Engineer: The target is a YlxR family protein from Micrococcales: MRTCVGCRRRDSQSNLLRVVRTSSGRLQADVRHCMPGRGAWLHPDRACLASALRRGGFSRSFRGEADASGLEDQIMFDAPAVSVGNNAREQPESRSDT

The starting nanobody, numbered sequentially along its chain, is: QVQLQESGGGLVQAGGSLRLSCAASGNISSVNAMGWYRQAPGKERELVASISSGGSTNYADSVKGRFTISRDNAKNTVYLQMNSLKPEDTAVYYCAALHVIPPGRGGPSVLVLDYWGQGTQVTVSS

Structure prediction before any mutation:
């Protein structure tokens, strides 16, 4: 369980986006949860990102400068629904008997 | 960490076709979608097409029926076939490795740009 820096509610790490600060002070999303260092955690929605930016949630979490411009460019909301890795369609297309 | 190599851009007459390619290499295990953006001067960046690891495709309304995204999983390469090109398709086209976050409460998906390339210019003359 981690606390979202936007809404400050606890949630499973699987529902949260990990955000890290690089040595230059720029924030970036760590979608693989594998980058070293301190992480901030954020619900991947507009409201939580906007709240985190407005309230200085990243600067507080990283105890210093946190440049969110790259993070904002990295995240696209309102994308069409897409199937990832589980074939939400009726059948896999991995084989054909013809 | 992830390298994207784009090719296939250029100058073409209106009504013509181009095929863009983008090969991904490096640490791609968490890349669950790939796609193409474009940006024309003075315009906002537009997602043109995406294809997930599960094979789902999505297109911007402005390109539906003209553009086709496909992939070769063995080569970790995506292609954008662009047919019936119009002058308004003129832009720099960027390949992107994307991470798709499914909607949590019936909202839309969120895409996170993991990596993107240097871009390739597509110019369509009238």
């Amino acid at each position: 369980m981690r606390t979202c820096v936007g809404c400050r509610r606890r949630d499973s790490q699987s529902n949260l986006l990990r955000v890290v600060r690089t040595s230059s002070g720029r924030l970036q999303a760590d979608v693989r949860h594998c980058m070293p260092g301190r992480g901030a955690w954020l619900h991947p929605d507009r409201a939580c990102l906007a709240s985190a930016l407005r309230r200085g949630g990243f600067s507080r979490s990283f105890r210093g400068e946190a440049d969110a411009s790259g993070l904002e460019d990295q995240i696209m909301f309102d994308a069409p629904a897409v199937s990832v890795g589980n074939n939400a369609r009726e059948q896999p297309e991995s084989r054909s008997d013809t | 960490q992830v390298q994207l190599q784009e090719s296939g851009g250029g100058l073409v007459q209106a009504g013509g076709s181009l095929r863009l390619s983008c090969a991904a290499s490096g640490n791609i295990s968490s890349v669950n979608a790939m796609g193409w953006y474009r940006q024309a001067p003075g315009k906002e960046r537009e997602l043109v097409a995406s294809i997930s690891s599960g094979g789902s495709t999505n297109y911007a309304d402005s390109v539906k029926g003209r553009f086709t995204i496909s992939r070769d999983n063995a080569k970790n390469t995506v292609y954008l076939q662009m047919n019936s090109l119009k002058p308004e398709d003129t832009a720099v086209y960027y390949c992107a490795a994307l991470h798709v976050i499914p909607p949590g409460r019936g909202g839309p998906s969120v895409l996170v740009l993991d990596y993107w390339g240097q871009g390739t210019q597509v110019t369509v003359s009238s």

Analyst: Every structure and every effect on binding here is a computational prediction, not a measurement.

Engineer: Tighter or looser binding after changing binder proline 103 to arginine, valine 112 to isoleucine and leucine 113 to phenylalanine?

Analyst: Tighter, by prediction, so all three carry forward. In CDR3, Arg103 gains a hydrogen bond to the backbone of target Pro44. The larger Ile112 keeps target Val31 and trades Gln74 for hydrophobic Leu17 and Ile75. Phe113 retains leucine's contacts with target Gln74 and Met76. No replacement earns the credit alone.

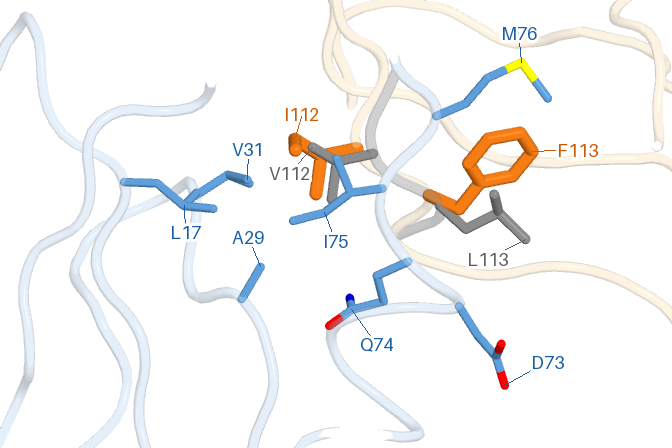
Valine 112 to isoleucine and leucine 113 to phenylalanine, old side chains gray and new orange, with target Leu17, Val31, Gln74, Ile75 and Met76 in blue. Here and below, any dashes link polar atoms that lie close in one sampled model; the text goes by what most predictions agree on, which may be fewer bonds.

Engineer: True or false: serine 30 to asparagine, proline 102 to leucine, arginine 103 to proline and proline 108 to leucine change binding very little.

Analyst: False; predicted binding deteriorates sharply against the best design so far. Ser30, Arg103 and Pro108 previously meet target Arg32, Pro44 and Asp78, respectively. The variant has no reliable placement, leaving the cause unclear.

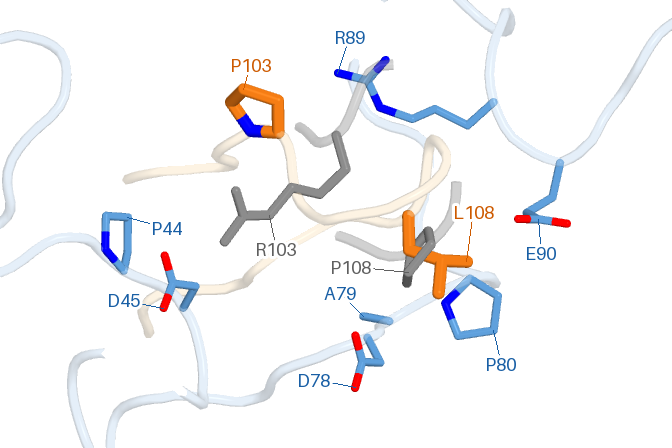
Proline 108 to leucine and arginine 103 to proline, with target Pro44, Asp45 and Asp78.

Engineer: Does changing asparagine 32 to alanine, asparagine 58 to serine and isoleucine 112 to leucine raise, lower or preserve binding?

Analyst: It lowers predicted binding greatly, and no dependable complex emerges. Only Ile112 has substantial contacts beforehand, so leucine's different branching may fit target Leu17, Val31 and Ile75 poorly, though the other replacements could contribute.

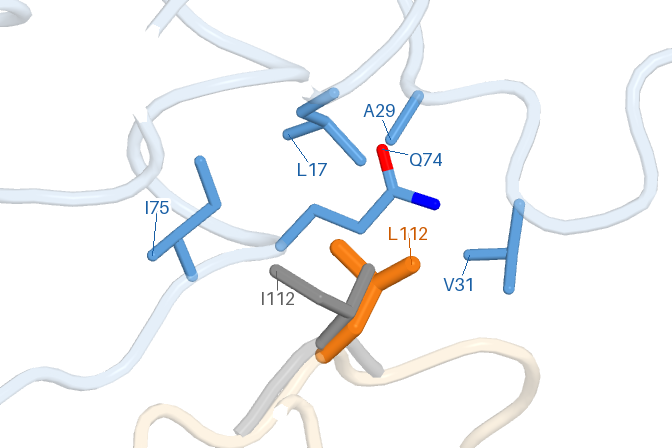
Isoleucine 112 to leucine, with target Leu17, Val31 and Ile75.

Engineer: Does binding rise after arginine 103 to asparagine and phenylalanine 113 to tyrosine?

Analyst: No, it is predicted to fall steeply, with the docking uncertain. Asparagine may be too short to reach target Pro44, or tyrosine's hydroxyl may be awkward near target Met76.

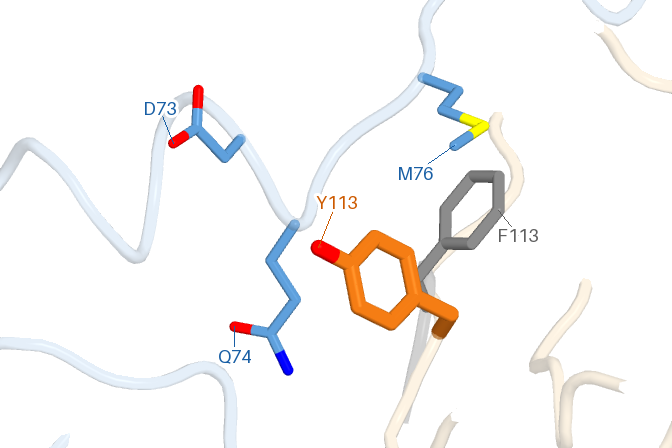
Phenylalanine 113 to tyrosine, with target Gln74 and Met76.

Engineer: Should the combination of valine 100 to glycine, serine 109 to arginine and phenylalanine 113 to tyrosine be avoided?

Analyst: Yes, modelled binding drops heavily, and the new contacts are unresolved. Ser109 originally pairs its backbone with target Asp78 and Ala79, which a bulky arginine or a more flexible loop might disturb. Tyr113 is again a suspect, but is not isolated.

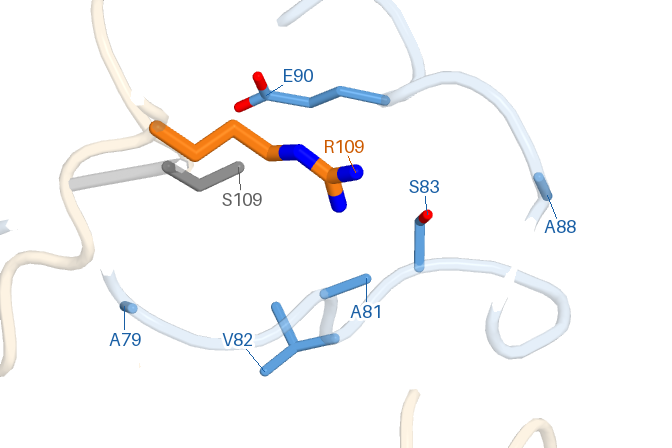
Serine 109 to arginine, with target Ala79, Ala81 and Val82.

Engineer: Tighter or looser after asparagine 32 to lysine, glycine 54 to arginine, serine 56 to leucine and leucine 111 to serine?

Analyst: Far looser in the prediction, with no settled arrangement. Of these, only Leu111 has steady contacts, lying against target Met76 and Ala79. Small, polar serine plausibly sacrifices that hydrophobic cover.

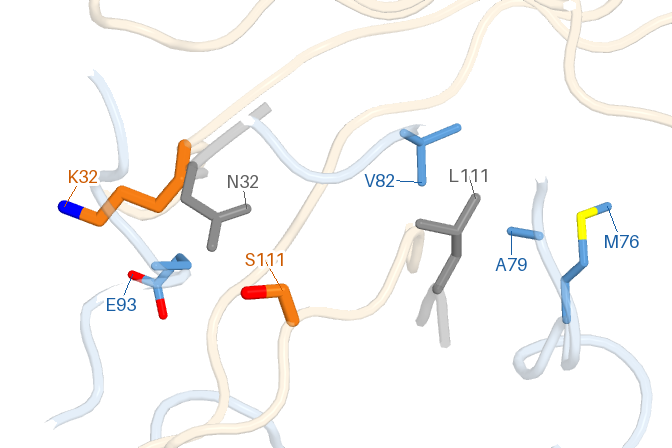
Leucine 111 to serine and asparagine 32 to lysine, laid onto the earlier design's pose, with target Met76, Ala79 and Val82.

Engineer: True or false: glycine 54 to leucine, glycine 55 to lysine and leucine 111 to arginine make little difference.

Analyst: False; computed binding deteriorates badly, and the binder's position is uncertain. Arginine's charge may not suit target Met76 and Ala79. The CDR2 glycines lack steady contacts, but replacing them could strain their turn.

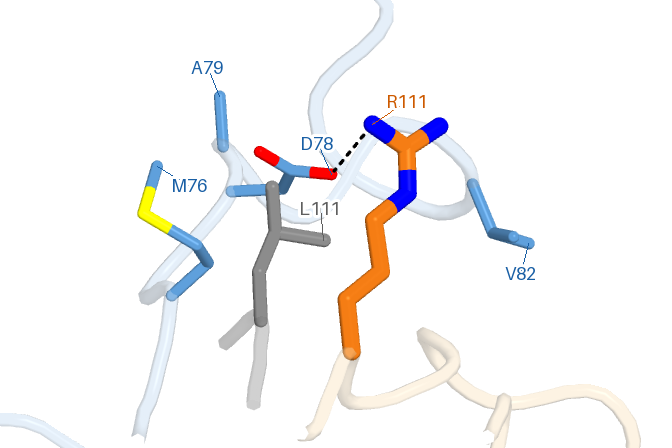
Leucine 111 to arginine, with target Met76, Asp78 and Ala79.

Engineer: Do valine 110 to isoleucine and leucine 111 to tyrosine raise, lower or preserve binding?

Analyst: They lower expected binding greatly. Beforehand, Val110 rests on target Phe77 and Leu111 on target Met76 and Ala79. Both side chains grow, but without a trustworthy complex, the contacts cannot explain the loss.

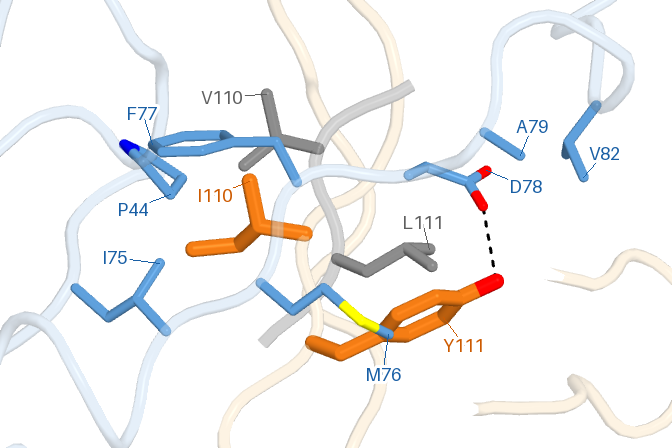
Leucine 111 to tyrosine and valine 110 to isoleucine, with target Met76, Phe77 and Ala79.

Engineer: Does binding rise after alanine 33 to leucine and proline 108 to arginine?

Analyst: Yes, predicted binding rises, and both join the best design so far. The binder shifts, and Leu33 in CDR1 reaches target Val82 and Val84, where alanine has no steady contact. Arg108 keeps proline's packing against target Asp78 and adds a salt bridge. Either chemical match could help.

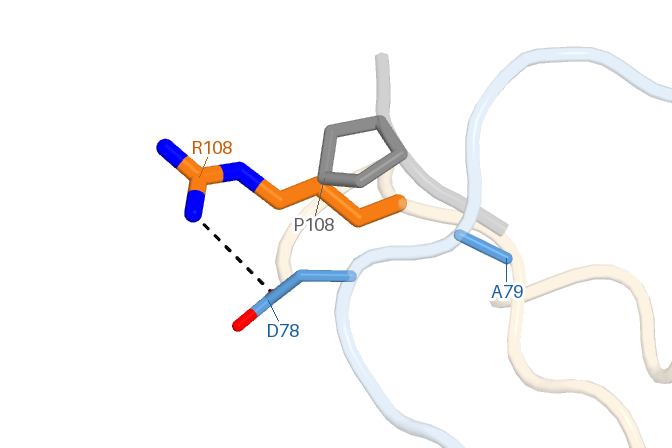
Proline 108 to arginine, with target Asp78 and Ala79.

Engineer: Should histidine 99 to tyrosine, arginine 105 to serine and leucine 111 to asparagine be avoided?

Analyst: Together, yes; modelled binding drops sharply, leaving no credible docking. Asparagine may lose leucine's hydrophobic packing, and tyrosine may crowd target Val31, which His99 touches. Arg105 has no steady contact to lose.

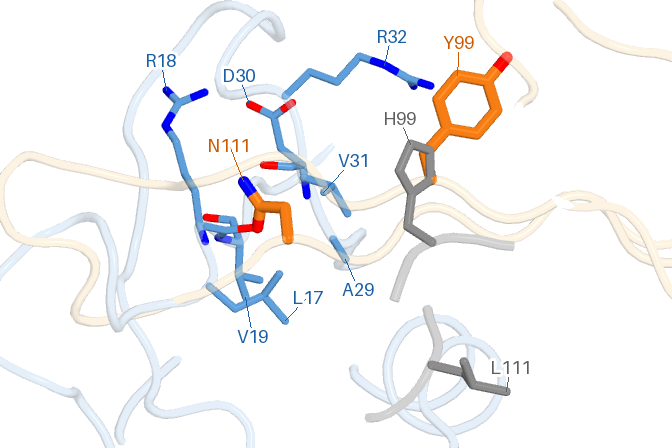
Leucine 111 to asparagine and histidine 99 to tyrosine, laid onto the earlier design's pose, with target Leu17, Val31 and Arg32.

Engineer: Tighter or looser after serine 30 to tryptophan, valine 110 to arginine and leucine 111 to aspartate?

Analyst: Much looser, as computed, with no reliable geometry. Charges replace the hydrophobic side chains facing target Met76, Phe77 and Ala79, and burying them is probably costly. Tryptophan might also disrupt Ser30's backbone hydrogen bond to target Arg32.

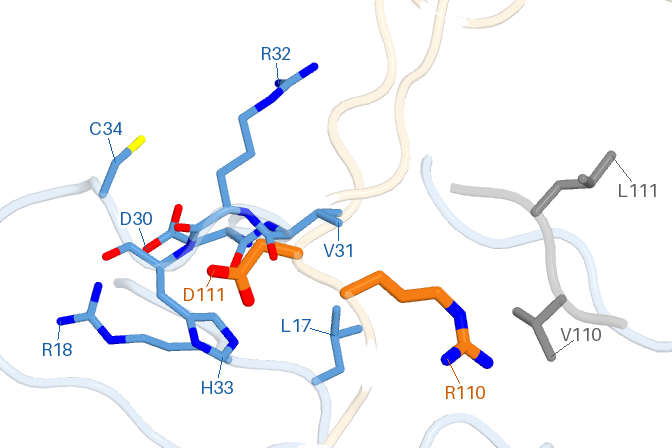
Leucine 111 to aspartate and valine 110 to arginine, laid onto the earlier design's pose, with target Leu17, Val31 and Arg32.

Engineer: True or false: leucine 33 to alanine, arginine 103 to proline, arginine 108 to proline and isoleucine 112 to valine change binding very little.

Analyst: False; predicted binding deteriorates. These reversions cost position 33 its packing on target Val82 and Val84, 103 its hydrogen bond to target Pro44, 108 its salt bridge, and 112 its reach to target Leu17 and Ile75. That supports the earlier replacements as a group.

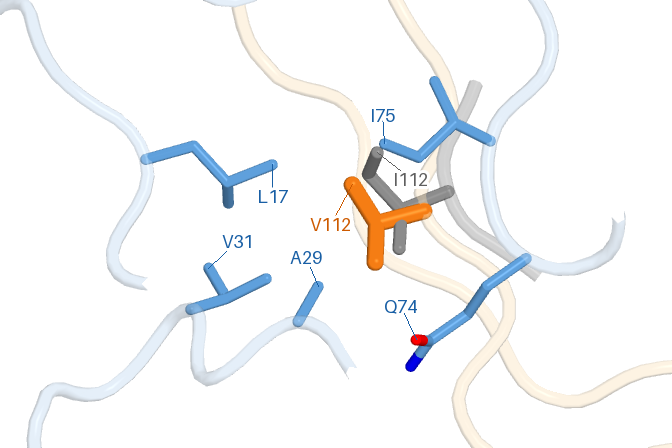
Isoleucine 112 to valine, with target Leu17, Val31, Gln74 and Ile75.

Engineer: Do serine 56 to threonine, asparagine 58 to arginine and isoleucine 112 to valine raise, lower or preserve binding?

Analyst: They lower it in the model, and the binder shifts. In CDR2, Thr56 loses serine's faint contacts, while Arg58 gives up target Val82 and only grazes Ala81 and Ser83. Val112 again misses target Leu17 and Ile75, suggesting that isoleucine's extra carbon matters.

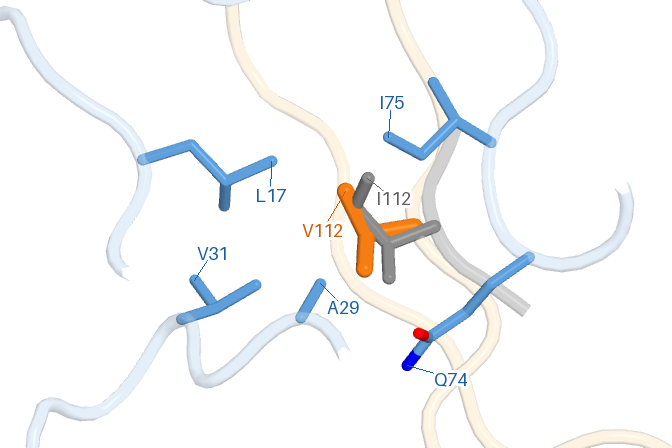
Isoleucine 112 to valine, with target Leu17, Val31 and Ile75.

Engineer: Does binding rise after valine 31 to aspartate, leucine 98 to phenylalanine and glycine 106 to serine?

Analyst: Yes, computed binding rises, and all three are kept. Binder Asp31 forms a salt bridge with target Arg32, where valine has no steady partner. Phe98 and Ser106 make no lasting contact but might shape CDR3. Elsewhere, Arg103 gains a salt bridge with target Asp45, while framework Arg45 loses its hydrogen bonds to the target backbone.

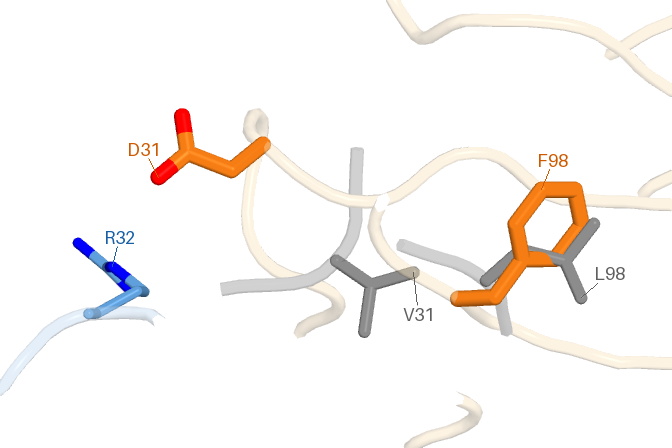
Valine 31 to aspartate and leucine 98 to phenylalanine, with the old binder laid onto the new pose and target Arg32 drawn.

Engineer: Should serine 29 to aspartate, glycine 104 to lysine, arginine 105 to serine and leucine 111 to tyrosine be avoided?

Analyst: No, this variant boosts predicted binding and becomes the best design so far. Asp29 turns serine's hydrogen bond with target Arg32 into a salt bridge. Tyr111 keeps leucine's contacts, adds packing against target Pro80 and hydrogen-bonds to its backbone. Positions 104 and 105 still lack steady partners. Tyrosine can evidently fit at 111, so its earlier loss may reflect Ile110 or the different surrounding sequence.

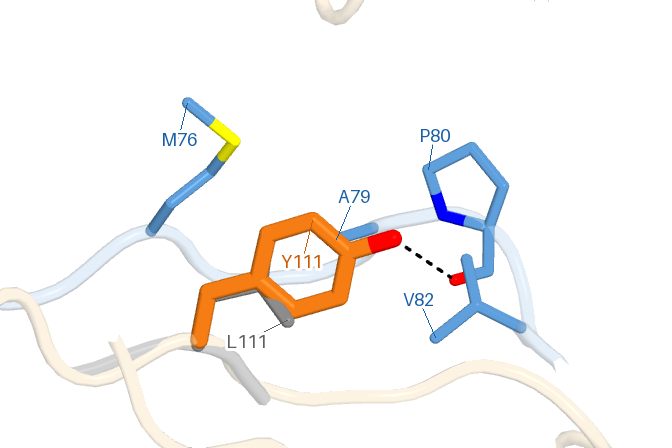
Leucine 111 to tyrosine, with target Met76, Ala79 and Pro80.

Engineer: Tighter or looser after valine 100 to alanine, glycine 107 to lysine and tyrosine 115 to arginine?

Analyst: Looser, by prediction. Ala100 keeps target Val82 but loses Val84, and CDR2 loses packing along that stretch. This apparently outweighs new contacts from framework Arg45 and Lys107's backbone hydrogen bond with target Ala81. Position 115 has no steady contact either way.

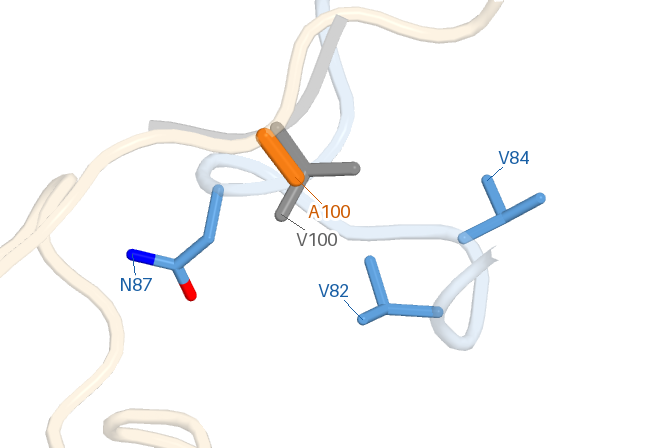
Valine 100 to alanine, with target Val82, Val84 and Asn87.

Engineer: Which design is best overall?

Analyst: The variant that introduces Asp29 and Tyr111 together, predicted to bind far better than the start: QVQLQESGGGLVQAGGSLRLSCAASGNIDSDNLMGWYRQAPGKERELVASISSGGSTNYADSVKGRFTISRDNAKNTVYLQMNSLKPEDTAVYYCAAFHVIPRKSSGRSVYIFDYWGQGTQVTVSS

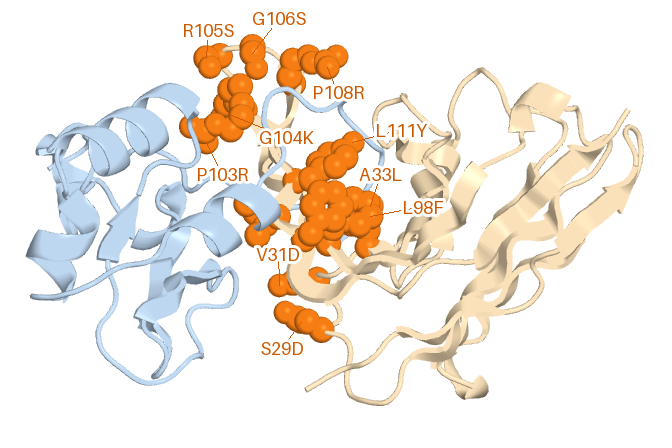
The whole final complex, target pale blue and binder pale orange, with side chains that differ from the start as orange spheres.

Engineer: What does this target want from a binder?

Analyst: The predictions favor a CDR3 whose backbone at Ser109, Tyr111 and Phe113 pairs with the target between Gln74 and Ala79. Its side chains there are largely hydrophobic: Val110 on target Phe77, leucine or tyrosine at 111 and Phe113 on target Met76, and Ile112 against target Val31 and Ile75. Binder Leu33 and Val100 cover target Val82 and Val84, helped by CDR2.

Around that core, they favor complementary charges: arginines at 103 and 108 near target Asp45 and Asp78, and aspartate in CDR1 for target Arg32, with Asp29 holding that salt bridge in the final design.

They disfavor variants with small polar or charged residues at 111, leucine or valine at 112, tyrosine at 113, or a smaller side chain at 100. Every variant combines replacements, so each preference remains an inference.